# Side-chain requirements of a minibinder against a Campylobacterota DUF4160 protein

A tyrosine in a loop near the amino terminus marked the site studied on the target, a DUF4160 domain-containing protein from Campylobacterota. The site also took in the neighbouring arginine, a second tyrosine on a strand, and a lysine-rich helix.

Target sequence: MPEISRFYRIRITIYFDDHPPSHFHAQYAEHEALFSIKDGEMTNGNLPNTAKKLVKKWYKLQKENILNAWEHIQNDEVFEKVPPLD

Starting binder, a helical design of 91 residues: SMTRIEFLRQLLDALEREGTIPEHLLDIFLNGGNFEPEPGERSSEAARRARIDASNDRIVDAMVGGKRAAIEAVRRVLAEVQAAVAAAANQ

Predicted structure:
């Protein structure tokens, strides 16, 4: 399960062999949530409020890089890590 | 448990001195901050919660802009909370 980014103790991953619609996972402590790459909305699971806001802000900055990583991972290709929030 | 002023002071010190946020402060912040009321505070729980949420949003926005912006936002929020507590103590 490749980690594509990490910031403020939030881990972002994309699974291999995933089916549309495209999504990424965000993990913080015992929490895990899925986010749509199409619109950046949380679709499943839960995160504490501030963590969720940080993921959404990161998504807005990095949407194209996230989609590229998703496409590469689904095609079993080398992907580039997505820049974190700093 | 800590007050909001105690949290903001520790957060500011960590950002200025270390350049990073220690794990326990980051956990408090990411979970929204469940602080004890300041000594002498008379605000309702709902009003206090709303102010904490609004200032957390300001700090989150500043964090996207980098360390210097984050420090400025935390410093500004701390000053506002300290002033509000001082004003309440004069009543």
């Amino acid at each position: 399960m490749p980690e594509i980014s990490r910031f403020y103790r939030i881990r972002i991953t994309i699974y291999f062999d995933d089916h549309p619609p495209s999504h990424f996972h965000a993990q913080y402590a015992e929490h895990e949530a899925l986010f749509s790459i199409k619109d950046g909305e949380m679709t499943n699971g839960n995160l504490p409020n501030t963590a969720k806001k940080l993921v959404k802000k990161w998504y807005k900055l990095q949407k194209e890089n996230i989609l590229n990583a998703w496409e590469h991972i689904q095609n079993d290709e080398v992907f580039e890590k997505v820049p974190p929030l700093d | 448990s800590m007050t909001r002023i105690e949290f903001l002071r520790q957060l500011l010190d960590a950002l200025e001195r270390e350049g990073t946020i220690p794990e326990h402060l980051l956990d408090i912040f990411l979970n929204g901050g469940n602080f004890e009321p300041e000594p002498g505070e008379r605000s309702s729980e709902a009003a206090r919660r709303a102010r904490i949420d609004a200032s957390n949003d300001r700090i989150v926005d500043a964090m996207v802009g980098g360390k210097r912006a984050a420090i400025e936002a935390v410093r500004r929020v701390l000053a506002e909370v300290q002033a509000a507590v001082a004003a309440a103590a004069n009543q």

All structures and binding outcomes described here came from computation, and none from experiment. In each trial, a script made one or more swaps in the best binder so far, termed the template. Swaps were carried forward only where a variant became the new template.

## Trial 1

Aspartate 57, in the binder's third helix, was swapped to serine. It had formed a salt bridge with target Lys53. The swap probably left the binder holding the target about as tightly. Serine still lay against the lysine, suggesting that this charge pair was dispensable.

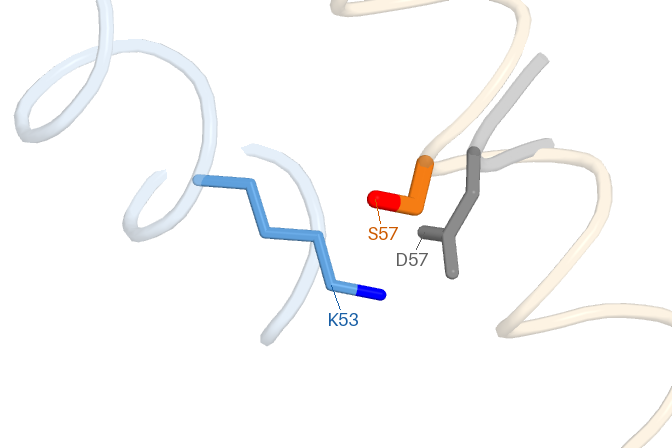
Aspartate 57 to serine beside target Lys53, with the old side chain gray, the new one orange and the target blue. Only one of the repeated predictions is pictured each time, with dashes for its possible hydrogen bonds; the description keeps to bonds found in a majority of the models.

## Trial 2

Asparagine 56, a third-helix residue that grazed target Thr50, was swapped to leucine. Afterwards the binder was predicted to bind more tightly, and it became the template. Leucine also only grazed Thr50, so the contacts did not explain the gain, although its greater helix propensity may have helped.

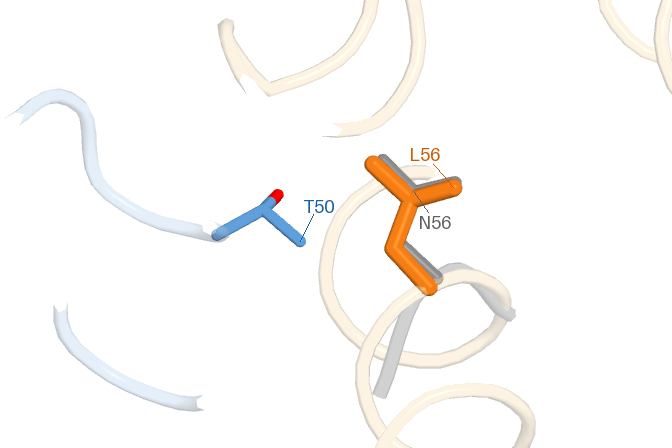
Asparagine 56 to leucine beside target Thr50.

## Trial 3

Three swaps were combined: glutamate 23 to tyrosine and leucine 30 to glutamate in the second helix, and glycine 32 to lysine in the following loop. On the target, the glutamate had paired with Arg9, the leucine had rested on Tyr28 and Ala51, and the glycine had brushed Thr50.

The computed verdict was a greatly impaired binder. The pose shifted, bringing binder Tyr23 against target Tyr28 and Ala29, and binder Glu30 against target Pro48 and Asn49. Both salt bridges to Arg9 disappeared. A charge in place of a packing leucine was plausibly costly, but no swap was isolated.

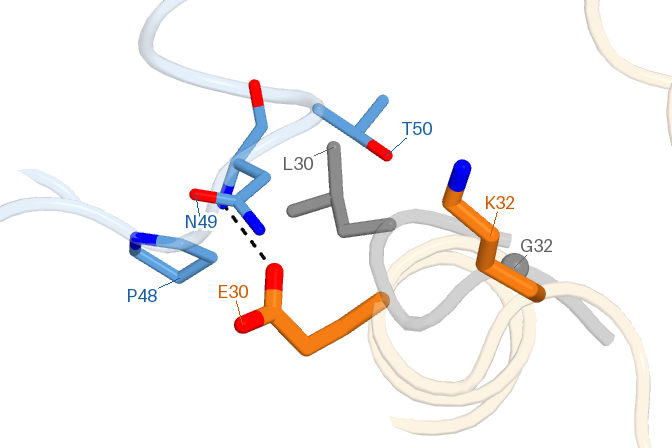
Leucine 30 to glutamate and glycine 32 to lysine near target Pro48, Asn49 and Thr50, with the template overlaid on the variant's pose.

## Trial 4

This trial swapped phenylalanine 7 to tryptophan in the first helix, glycine 32 to aspartate in the loop, and serine 55 to valine in the third helix. Only the glycine had reached the target, lightly touching Thr50. The predicted outcome was a gain in binding, and all three swaps entered the template.

Binder Asp32 lay against target Pro48 and Asn49, hydrogen-bonding to the backbone of Asn49 and Thr50 and to the Thr50 side chain. Aspartate suits the exposed amides at the start of a helix, which may explain the gain. The other swaps made no steady contact but could have contributed indirectly.

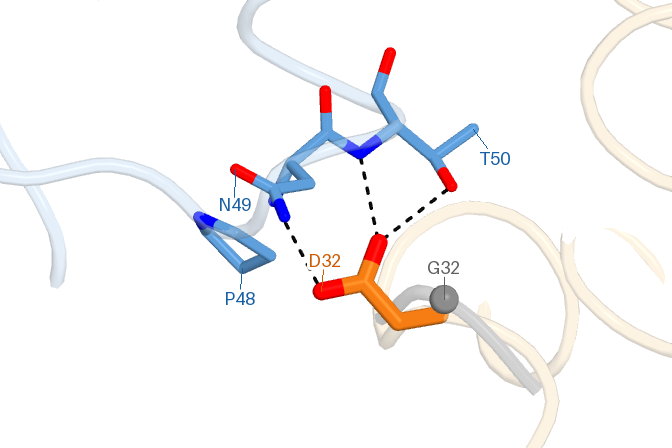
Glycine 32 to aspartate beside target Pro48, Asn49 and Thr50.

## Trial 5

Leucine 56, which grazed target Thr50, was returned to asparagine, alongside two swaps at positions without steady target contact: glycine 66 to asparagine in a loop and alanine 73 to valine in the fourth helix. Together they were predicted to leave binding less tight. Contacts at these positions were unchanged, though the result agreed with the earlier preference for leucine at 56.

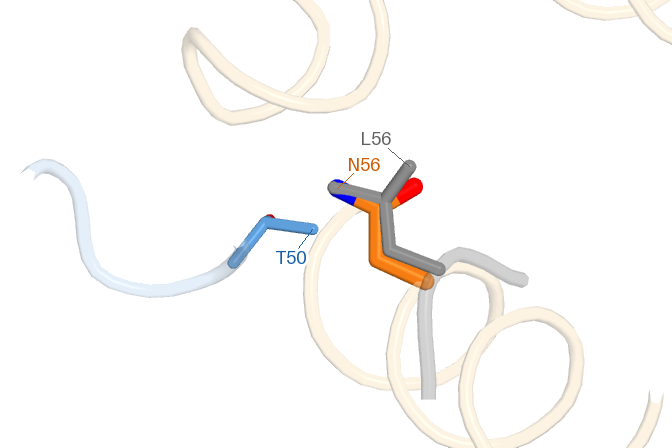
Leucine 56 to asparagine beside target Thr50.

## Trial 6

Leucine 26, which extended from the second helix onto target Tyr8 and Arg9, was swapped to threonine. After this swap, the binder was expected to bind far more loosely. Threonine reached Tyr8 but not Arg9, and was probably too short and polar to cover this loop.

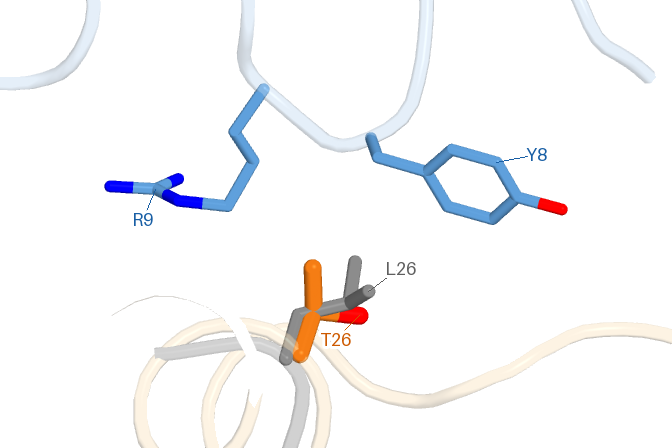
Leucine 26 to threonine beside target Tyr8 and Arg9.

## Trial 7

The swaps were aspartate 27 to asparagine and phenylalanine 29 to methionine in the second helix, with valine 60 to alanine in the third. On the target, the aspartate had engaged Arg9 and Tyr28, the phenylalanine Thr50, and the valine Leu54 and Lys57.

The modelled verdict was a much poorer binder. Asparagine kept the Tyr28 hydrogen bond but lost the Arg9 salt bridge, methionine preserved the Thr50 contacts, and alanine met only target Lys53. Lost charge and reduced nonpolar bulk could both have mattered.

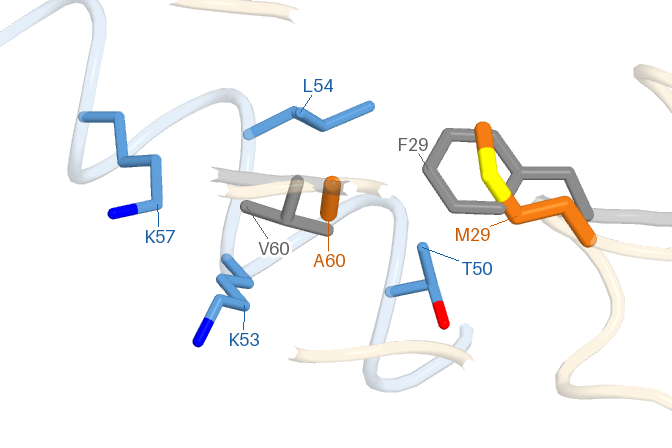
Valine 60 to alanine and phenylalanine 29 to methionine near target Thr50, Lys53, Leu54 and Lys57.

## Trial 8

Aspartate 32, hydrogen-bonded to target Asn49 and Thr50, was swapped to glutamate. The outcome was a large predicted loss of binding. Glutamate retained the bond to the Asn49 backbone but neither bond to Thr50. With charge conserved, the extra methylene had presumably misplaced the carboxylate.

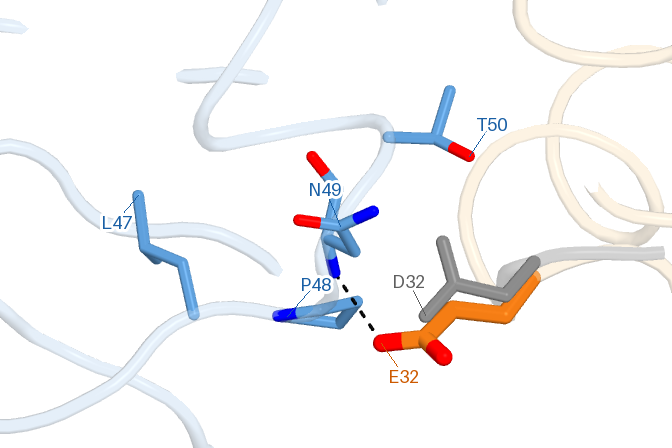
Aspartate 32 to glutamate beside target Leu47, Pro48, Asn49 and Thr50.

## Trial 9

Leucine 30, seated on target Tyr28 and Ala51, was swapped to tyrosine. This was predicted to leave the binder holding far more tightly, and the variant became the template.

The ring kept both partners and added target Ile10, Pro48, Thr50 and Leu54, while the hydroxyl bonded to the backbone of target Tyr8. Tyrosine apparently filled a pocket that leucine had only partly occupied. Binder Ile21, Phe29 and Leu56 also gained packing, whereas Asn31 and Asp32 lost contacts.

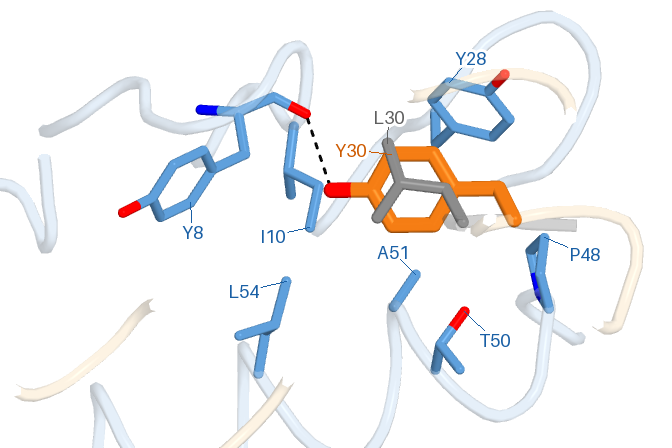
Leucine 30 to tyrosine among target Tyr8, Ile10, Tyr28, Pro48, Thr50, Ala51 and Leu54.

## Trial 10

Aspartate 61, the third-helix salt-bridge partner of target Lys57, was swapped to isoleucine. Afterwards, modelled binding was far looser. No reliable pose emerged, so the new contacts were unknown. This charge pair may have mattered more than the one at binder position 57.

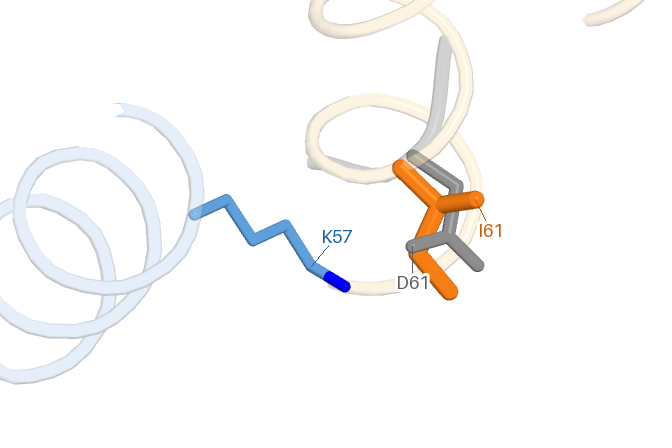
Aspartate 61 to isoleucine near target Lys57, with the variant overlaid on the template's pose.

## Trial 11

Aspartate 27, whose remaining contact was a hydrogen bond to target Tyr28, was swapped to tryptophan. The predicted verdict was a severely impaired binder. Despite its size, the indole only skimmed Tyr28, suggesting that a small polar group fitted this position better.

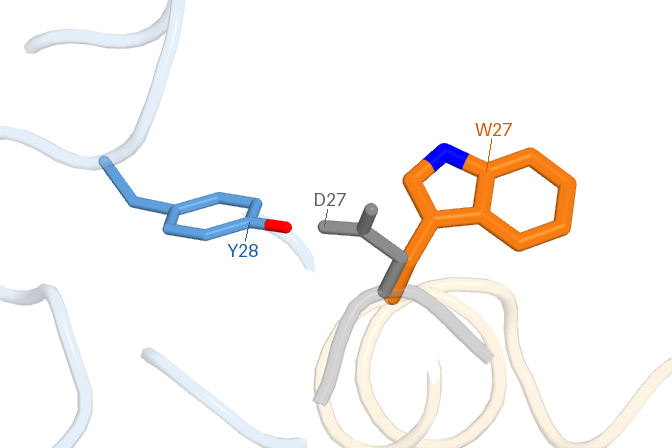
Aspartate 27 to tryptophan beside target Tyr28.

## Trial 12

Tyrosine 30, which occupied the pocket and bonded to the backbone of target Tyr8, was swapped to glutamine. The computed outcome was a large loss of binding. The variant could not be placed with confidence. Glutamine can donate hydrogen bonds, but probably could not replace the ring's broad packing surface.

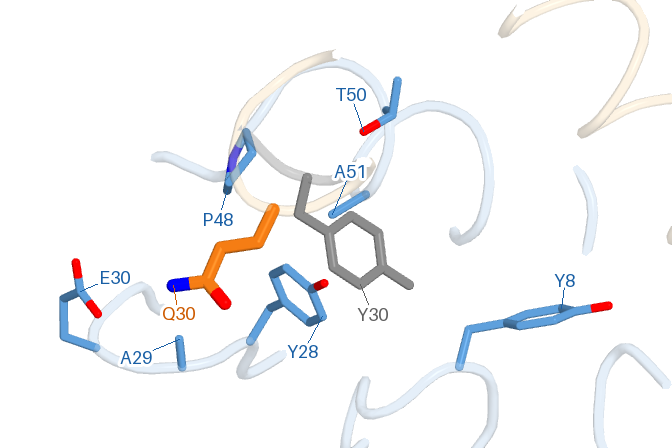
Binder tyrosine 30 to glutamine near target Tyr8, Tyr28, Pro48, Thr50 and Ala51.

## Trial 13

This trial combined glutamate 23 to alanine, tyrosine 30 to phenylalanine and aspartate 57 to leucine. The acids had paired with target Arg9 and Lys53, respectively, and the tyrosine had filled the pocket. The swaps were expected to leave binding much weaker.

Phenylalanine kept the pocket packing but lacked the bond to target Tyr8, and both salt bridges vanished. As serine had been tolerated at 57, the missing hydroxyl was a plausible cause, though not an isolated one.

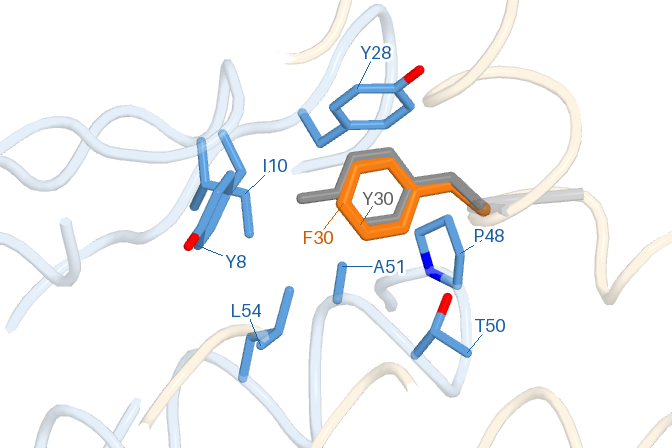
Tyrosine 30 to phenylalanine among target Tyr8, Ile10, Tyr28, Pro48, Thr50, Ala51 and Leu54.

## Trial 14

Aspartate 27, the hydrogen-bond partner of target Tyr28, was swapped to methionine. After the swap, the binder was predicted to bind far more loosely. Methionine found no stable contact, suggesting that a flexible nonpolar chain replaced the short carboxylate no better than a ring had.

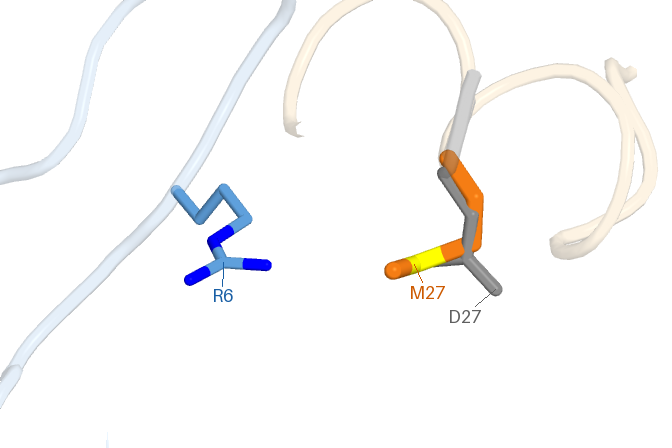
Aspartate 27 to methionine with target Arg6, the template overlaid on the variant's pose.

## Trial 15

The swaps were tyrosine 30 to valine, aspartate 32 to glutamine and, in the third helix, methionine 63 to phenylalanine. The tyrosine had occupied the pocket, the aspartate by now only brushed target Asn49, and the methionine had contacted target Tyr8 and Leu54.

The computed verdict was a far weaker binder. Without a trustworthy pose the cause remained open, although valine was probably too small for the pocket.

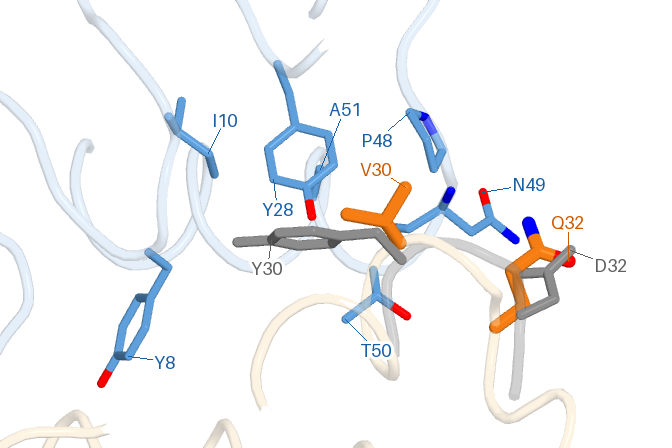
Tyrosine 30 to valine and aspartate 32 to glutamine near target Tyr8, Ile10, Tyr28 and Pro48 through Ala51.

## Trial 16

Glutamate 23, salt-bridged to target Arg9, was swapped to tyrosine. The predicted outcome was no real change in binding, and the template was kept. The ring lay against target Arg9 and Tyr28, while binder Asp27 lost its hydrogen bond to Tyr28. New packing may have offset the lost polar contacts, or that bond may not have been the main reason aspartate was favored at 27.

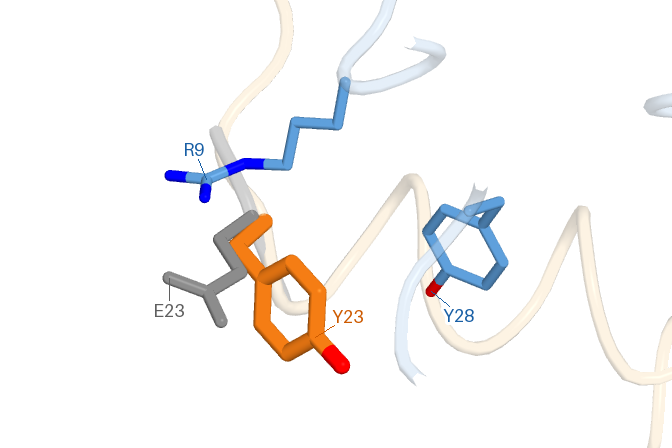
Glutamate 23 to tyrosine beside target Arg9 and Tyr28.

## Trial 17

Phenylalanine 29 was swapped to serine. It had covered target Thr50 and Leu54 and hydrogen-bonded to Thr50 through its backbone. In the model, the swap left binding much less tight. No dependable pose was obtained, but serine presumably could not supply the ring's nonpolar cover.

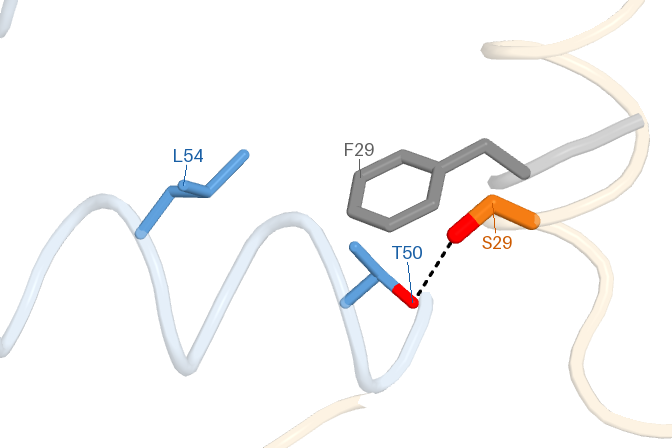
Phenylalanine 29 to serine beside target Thr50 and Leu54.

## Trial 18

This trial swapped isoleucine 21, in a loop, to threonine, aspartate 27 to proline and leucine 56 to phenylalanine. They had touched target Tyr8, Tyr28 and Thr50, respectively. Afterwards, predicted binding was far looser. The pose was uncertain and the swaps could not be separated, though proline may have distorted the second helix.

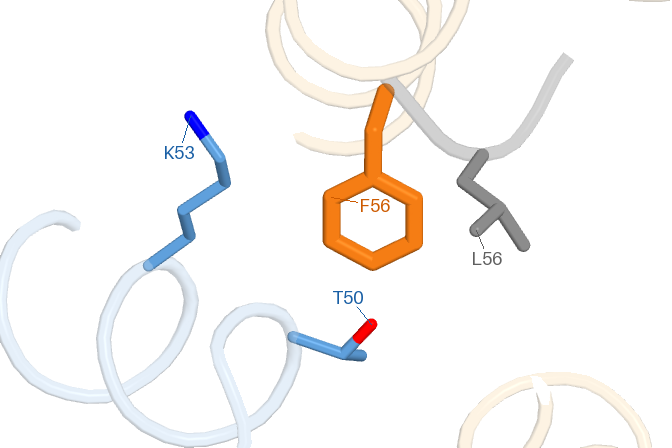
Leucine 56 to phenylalanine near target Thr50 and Lys53.

## Trial 19

The swaps were leucine 26 to glycine, aspartate 27 to leucine and tyrosine 30 to phenylalanine. These residues had engaged the target's Tyr8–Arg9 loop, Tyr28 and pocket, respectively. The modelled verdict was a greatly impaired binder.

The binder adopted a different pose, with its Phe30 against target Arg6, Phe7, Arg9 and Arg11, its Leu27 grazing Arg6, and its Gly26 without steady contact. Altering three anchors on one helix probably dislodged it.

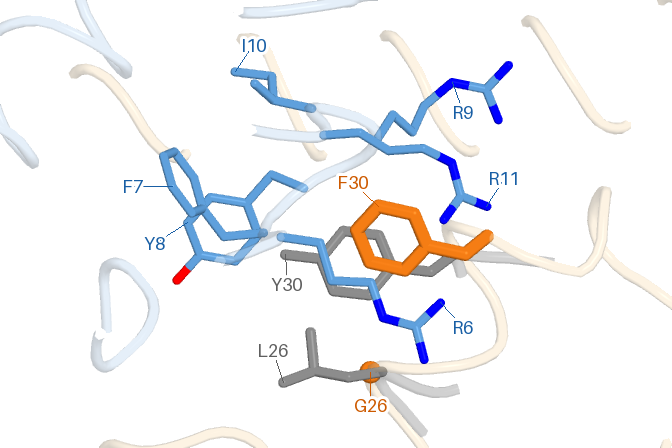
Tyrosine 30 to phenylalanine and leucine 26 to glycine near target Arg6 through Arg11, with the template overlaid on the variant's pose.

## The resulting design and the target's preferences

The best design came from trial 9 and was predicted, with a confidently modelled interface, to bind far better than the start. It carried phenylalanine 7 to tryptophan, leucine 30 to tyrosine, glycine 32 to aspartate, serine 55 to valine and asparagine 56 to leucine.

Final sequence: SMTRIEWLRQLLDALEREGTIPEHLLDIFYNDGNFEPEPGERSSEAARRARIDAVLDRIVDAMVGGKRAAIEAVRRVLAEVQAAVAAAANQ

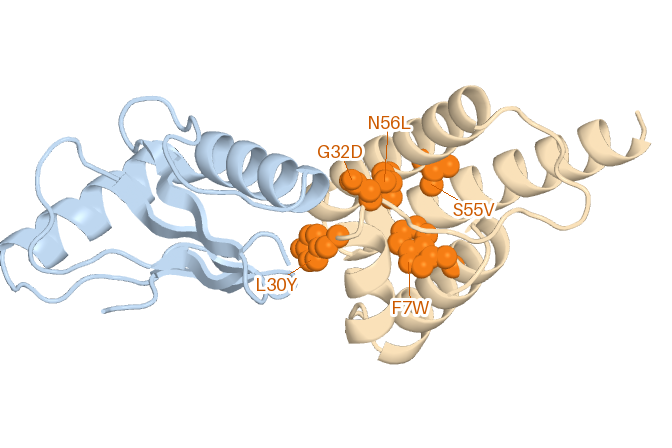
The final complex, with the target pale blue, the binder pale orange and side chains that differ from the start as orange spheres.

The predictions favored an interface centred on tyrosine at binder position 30, with its ring in the pocket and its hydroxyl on the backbone of target Tyr8. Around it they favored substantial nonpolar side chains: binder Leu26 over the Tyr8–Arg9 loop, and Phe29 and Leu56 against the target helix. Binder Ile21, Val60, Met63 and Val64 extended this surface but were not tested singly.

Among the binder's polar positions, the predictions favored aspartate at 27 and 61, and aspartate over glutamate at 32, at least before Tyr30 was introduced. Positions 23 and 57 were more forgiving, accepting tyrosine and serine, respectively. The changes to avoid, on these predictions, were shrinking the side chains at 26 or 29, placing hydrophobic residues at 27 or 61, and giving up the tyrosine at 30.